Q: What are the target and the starting binder?

A: The target is the bacterial thiamine biosynthesis protein ThiS: MHLMVNGQEKELAAGSTVADLVADCGFRPGSVVVERNEEIVSGEAWRDVQLATDDVIEIVQFMGGGC

The starting design is an 86-residue minibinder: SSLSERLLMAVLDSIRNNSSIDPEKLVKIVLRILRVIFPDAEKERRLIERISEAGKNVLSNPEAFEEAFREVLRKHGDKIDRWLSQ

Predicted structure:
Amino acid sequence: MHLMVNGQEKELAAGSTVADLVADCGFRPGSVVVERNEEIVSGEAWRDVQLATDDVIEIVQFMGGGC
Amino acid sequence: SSLSERLLMAVLDSIRNNSSIDPEKLVKIVLRILRVIFPDAEKERRLIERISEAGKNVLSNPEAFEEAFREVLRKHGDKIDRWLSQ
Repeated sequence: MHLMVNGQEKELAAGSTVADLVADCGFRPGSVVVERNEEIVSGEAWRDVQLATDDVIEIVQFMGGGC
Repeated sequence: SSLSERLLMAVLDSIRNNSSIDPEKLVKIVLRILRVIFPDAEKERRLIERISEAGKNVLSNPEAFEEAFREVLRKHGDKIDRWLSQ
């Protein structure tokens, strides 16, 4: 599936969650905030929120680096 | 430094160092986080309104945003840090 992450297209396996995206980008869970389609996704919910095609994701990191 | 302080620094760095993310977008995300953490408490609402107003002028007056955010950190920094770490 194709989605937007920080303004760039990214491809992930179907059924991927927010947690999967964060890990794929190499971020530590406690070092980023995730917004999906203009709504904040709390760290506790990352494993339960499935991504969909054309989702718009913003990941903000406090420790440097990016996707 | 604390996670909430690092969040503040990310906003200020985006203005001062022309980082890859738009400072106004960062402020919008920060305000959404704060509204999630403090949804309906009247006392926290006034703090959030002050920081929200400062955020509208973050490009022209980042010092006002920093001051407003640090007031929130002084009163509620531990709660914000705990939320960010989950």

Every structure and binding effect discussed here is computed, not measured.

Q: Where does the binder sit?

A: It covers a nonpolar patch formed by target V33, I40, V60, F62 and M63, bordered by acidic E35, E38 and E58. Binder R6, L7 and L84 meet F62, while L26 and I29 lie on V60. Binder I33 touches V33 and I40, and W83 rests on I40 and S42. Binder K25 and R32 form salt bridges with the acidic border.

Q: What is the expected binding outcome of R6K?

A: Likely comparable to the parent, the best design so far, which therefore stays. In the binder's first helix, arginine touches target F62 and M63, while lysine reaches only F62. Elsewhere, binder R32 gains a hydrogen bond to the backbone of target E38, with no clear net benefit.

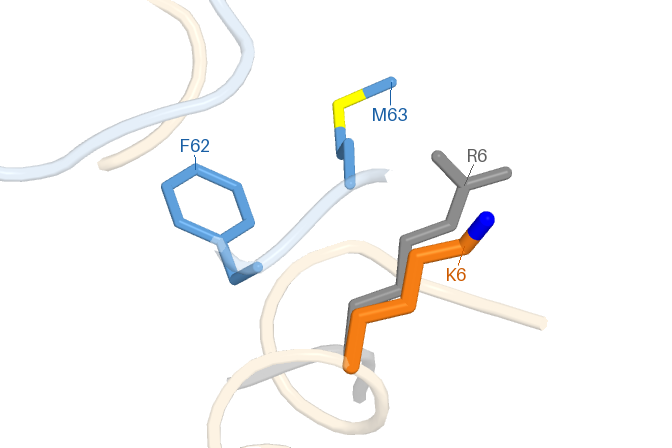
R6K beside target F62 and M63, with the old side chain gray, the new one orange and target residues blue. Dashes in these pictures mark polar contacts in a single prediction; the description keeps to bonds found in a majority of the models.

Q: What is the predicted consequence of I29F/Q86N?

A: Decline. Binder I29, in the second helix, lies on target V60, and terminal Q86 touches target E44. The variant cannot be placed reliably. A phenyl ring may crowd V60, but either edit could be responsible, and neither is kept.

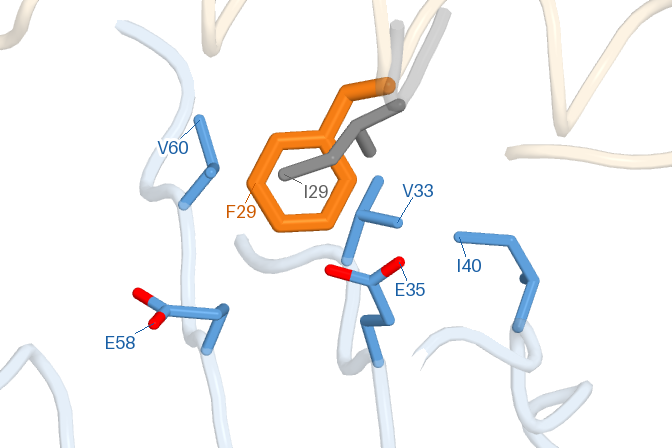
I29F among target V33, E35, I40, E58 and V60.

Q: Does I33Y/L84F damage the interface?

A: Yes, predicted binding suffers, and the parent stays. Binder I33 meets target V33 and I40, and L84, in the fourth helix, meets target F62. With rings at both positions, the docking becomes uncertain. Crowding is plausible, though the two effects cannot be separated.

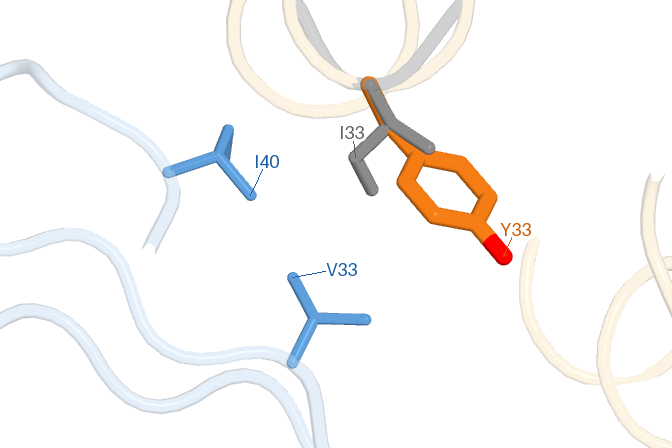
I33Y, laid onto the parent's pose, near target V33 and I40.

Q: Is W83H likely to strengthen binding?

A: No, it is predicted to weaken it and is dropped. The tryptophan in the binder's fourth helix covers target I40 and S42, and histidine leaves no dependable pose. Its smaller, more polar ring probably makes a poor cover for isoleucine.

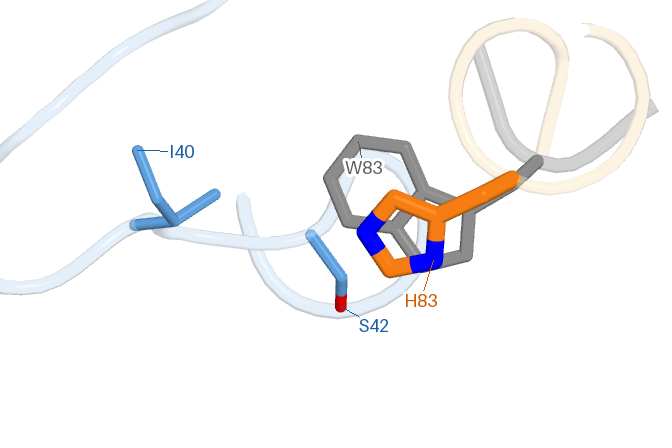
W83H next to target I40 and S42.

Q: Does L3P/R6N represent an improvement?

A: Yes, a predicted improvement, and it becomes the parent. Binder L3 only grazes target G30 and F62, whereas proline settles against F62. Asparagine gives up arginine's contact with target M63 but still touches F62 and hydrogen-bonds to its backbone. Proline is often tolerated near a helix's start, and a short amide suits exposed backbone, so either edit or both may help.

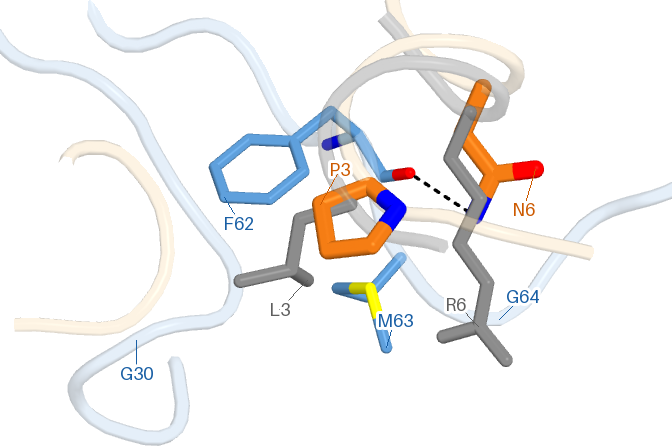
L3P and R6N by target G30, F62, M63 and G64.

Q: Good or bad for binding: S20E?

A: Neither, by the prediction, so serine stays. This binder loop position makes no lasting contact with the target as either residue.

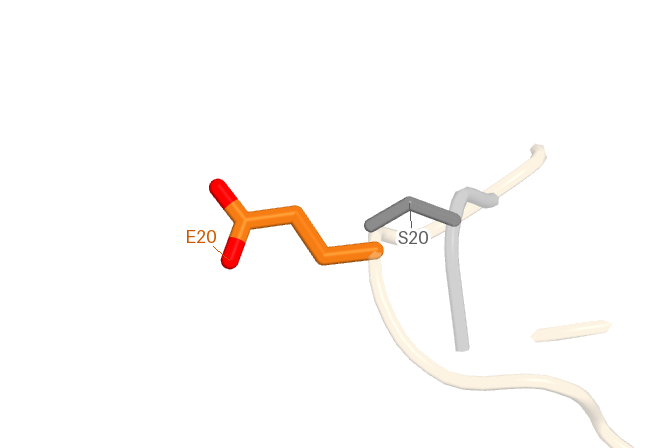
S20E, with no target residue close enough to draw.

Q: How is N6E/Q86I expected to compare with the parent?

A: Binding is likely impaired, and both edits are dropped. Glutamate at binder position 6 touches target F62 and M63 but loses the backbone hydrogen bond. Isoleucine still touches target E44 but loses the hydrogen bond Q86 makes to it in this parent. Neither new side chain is a good hydrogen-bond donor, which may explain the decline, though their shares are unknown.

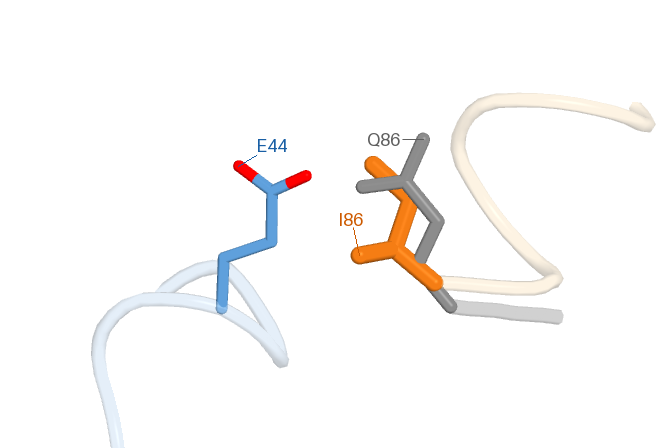
Q86I beside target E44.

Q: What does I33T do to predicted binding?

A: Improvement, and a large one, making this the new parent. Isoleucine in the binder's second helix presses on target V33 and I40, while threonine just brushes them. Binder R32 also loses its packing against target E35. Lost contacts do not explain a gain, but perhaps the smaller side chain lets the surrounding surfaces seat better.

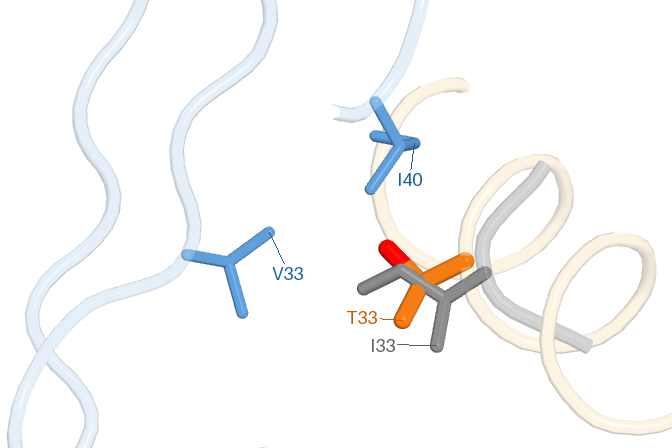
I33T facing target V33 and I40.

Q: Does A10V harm the interface?

A: No, it is expected to benefit binding and is carried forward. Alanine in the binder's first helix scarcely reaches target Q61, whereas valine packs against target F62. Its two extra methyl groups plausibly extend the nonpolar cluster around that ring.

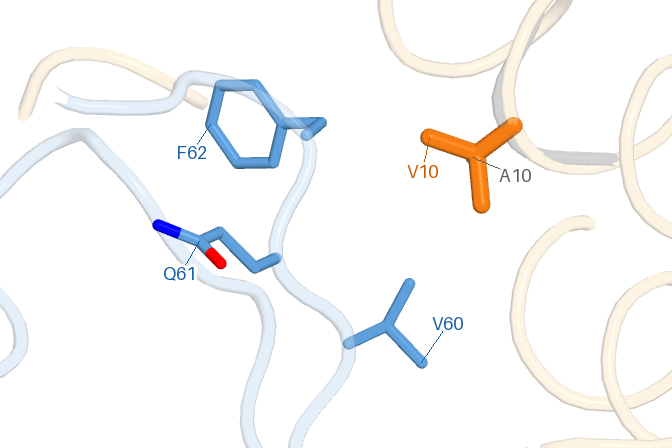
A10V near target V60, Q61 and F62.

Q: On this parent, is S20E likely to strengthen binding?

A: No, the prediction is again neutral, and the parent is unchanged. Neither serine nor glutamate in this loop engages the target steadily, so the added charge has no evident partner there.

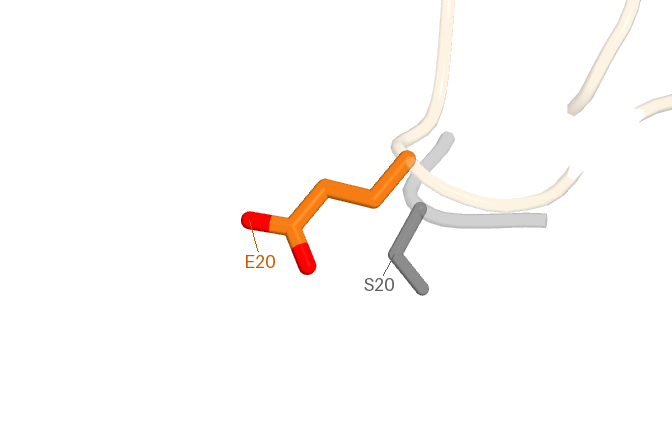
S20E on this parent, with no target residue within drawing range.

Q: Is T33F an improvement?

A: No, it is a large predicted regression, so threonine stays. Binder T33 lightly touches target V33 and I40, while phenylalanine bears on I40 alone. With threonine ahead of both isoleucine and phenylalanine, this spot appears to have little room for bulk.

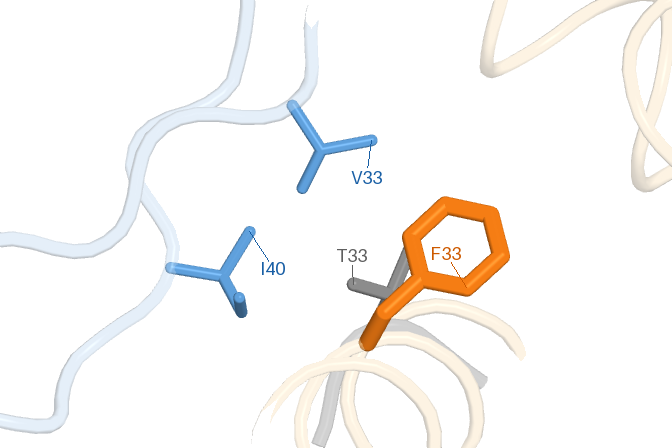
T33F opposite target V33 and I40.

Q: Good or bad for binding: I29V?

A: Bad, according to the prediction, and it is not kept. Binder I29 now spans target E58 and V60, but valine, one carbon shorter, reaches only V60. That extra reach seems to matter.

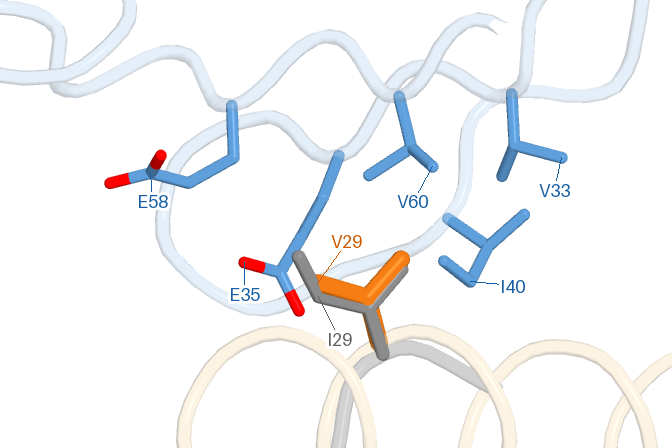
I29V with target E58, V60 and their neighbours.

Q: What binding outcome is expected for I29R/W83F?

A: Likely much impaired, so the parent stands. Binder I29 packs against target E58 and V60, and W83 against target I40 and S42. The variant has no trustworthy placement. Arginine brings charge to a largely nonpolar contact and phenylalanine offers less surface than tryptophan, so either could contribute.

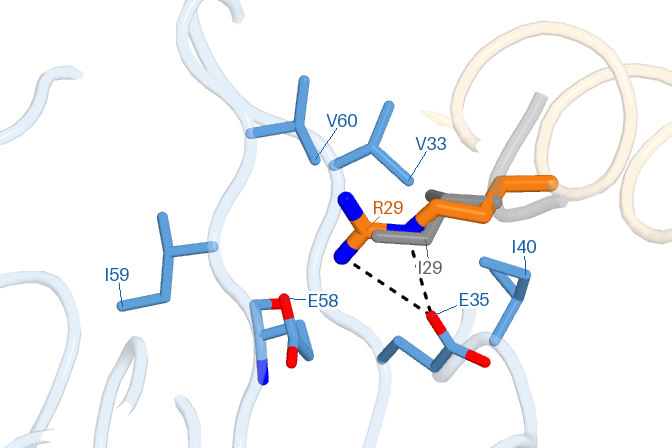
I29R amid target V33, E35, I40, E58, I59 and V60.

Q: What is the predicted effect of T33W/L84Y?

A: Decline, a steep one, and neither edit is kept. The parent has T33 lightly against target V33 and I40, and L84 against target F62, but the variant's pose is unresolved. Tryptophan's bulk fits the crowding inferred at position 33, although tyrosine may also play a part.

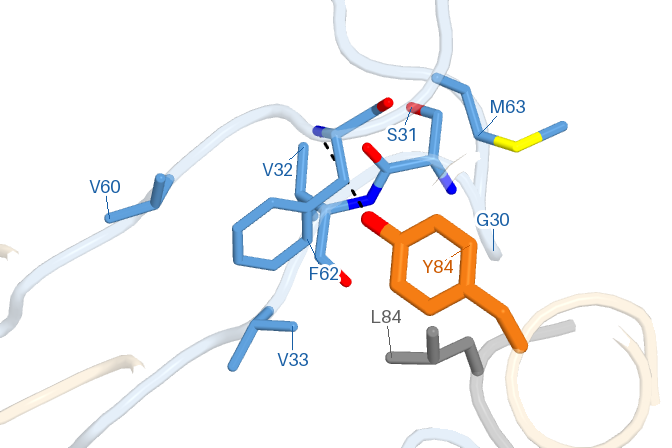
L84Y near target G30, V33, V60, F62 and M63.

Q: Does D22S damage the interface?

A: No, predicted binding benefits, and this becomes the parent. Neither residue at this binder loop position holds a contact with the target, but neighbouring I21 now packs against the target's own N6. The loop may shift, or removing a negative charge may help against an acidic target.

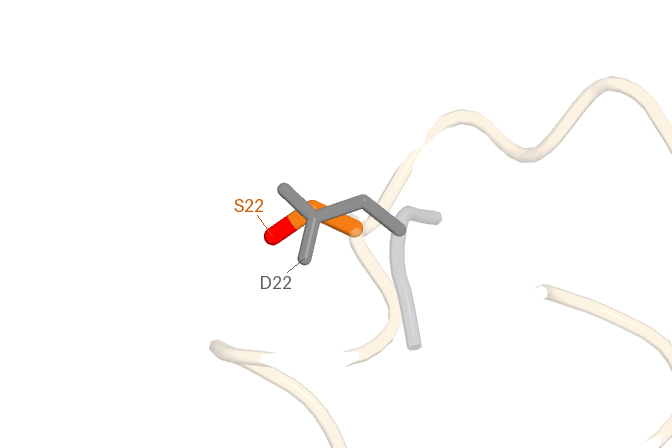
D22S, with no target residue near enough to show.

Q: Is V10Q likely to strengthen binding?

A: No, it is expected to weaken it, so valine remains. Glutamine trades valine's contact with target F62 for packing on target Q61 and a hydrogen bond to its backbone. Since alanine also misses F62 and trails valine, touching the ring seems worth more than that bond.

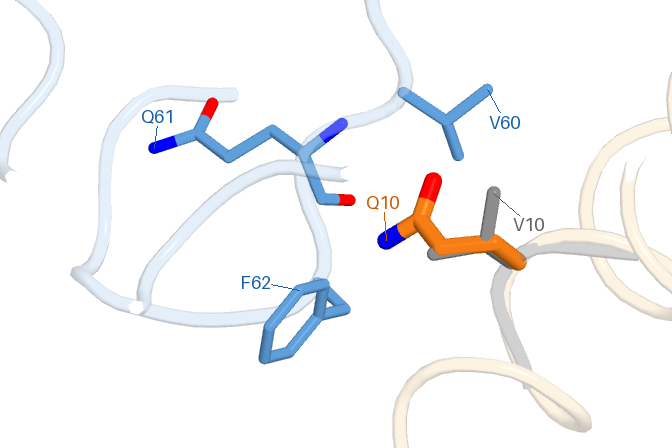
V10Q alongside target V60, Q61 and F62.

Q: Does R35K improve on the parent?

A: No, predicted binding is neither better nor worse, and arginine stays. The edit preserves the charge at a second-helix position with no persistent target contact. Binder Q86 picks up a contact with target E44, to no clear effect.

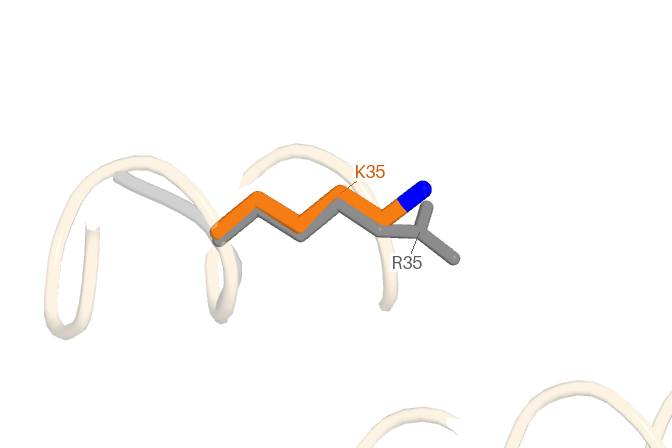
R35K, with no target residue close enough to appear.

Q: Good or bad for binding: E63G?

A: Neither, as modelled, and it is not adopted. Glutamate and glycine at this spot in the binder's fourth helix both lack a steady target contact.

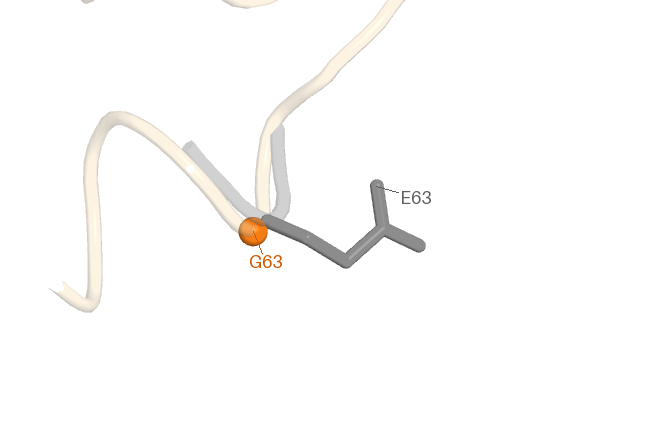
E63G, with no target residue in drawing range.

Q: What is the expected outcome of V58L?

A: Likely comparable to the parent, which is retained. This swaps one nonpolar residue for another in the binder's third helix, and neither engages the target consistently.

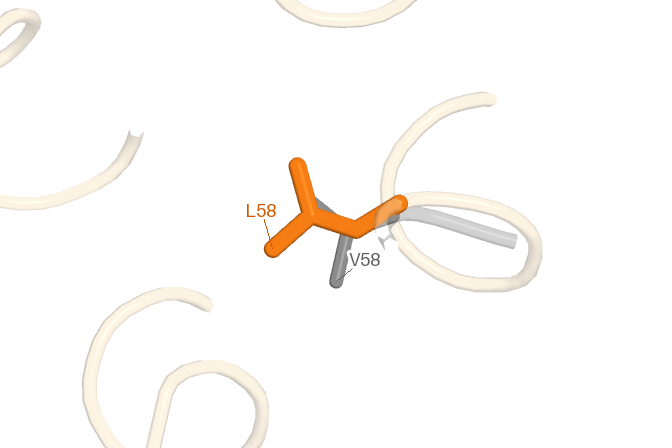
V58L, with no target residue near enough to draw.

Q: Which design is best overall?

A: The one carrying L3P/R6N/A10V/D22S/I33T, which has a confidently modelled interface and is predicted to bind far better than the start: SSPSENLLMVVLDSIRNNSSISPEKLVKIVLRTLRVIFPDAEKERRLIERISEAGKNVLSNPEAFEEAFREVLRKHGDKIDRWLSQ

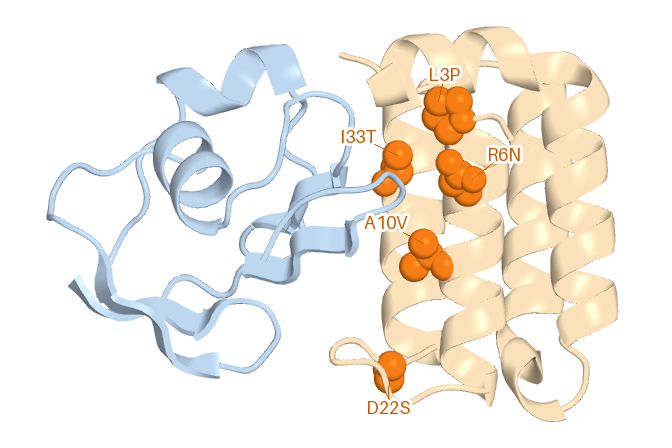
The final complex, with the target pale blue, the binder pale orange and side chains that differ from the start as orange spheres.

Q: What does this target want from a binder?

A: The predictions favor compact nonpolar side chains around target F62, supplied by binder P3, L7, V10 and L84, with binder N6 hydrogen-bonding to its backbone. Binder L26 and I29 cover target V60, and position 29 does better with isoleucine than valine. Target I40 is covered by binder V36 and the broad ring of W83, while position 33 beside it favors small threonine.

At the border, binder K25 pairs with target E35 and E58, and R32 with E35, though no edit tests these salt bridges. Serine is preferred to aspartate at binder position 22, next to the contact between binder I21 and target N6.

The predictions argue against bulk at binder position 33, glutamine at 10 and histidine at 83. Larger residues at 29 and rings at 84 also fare poorly, but only alongside other edits. Added contacts alone do not make a better design here, since the fit of each side chain appears to matter more.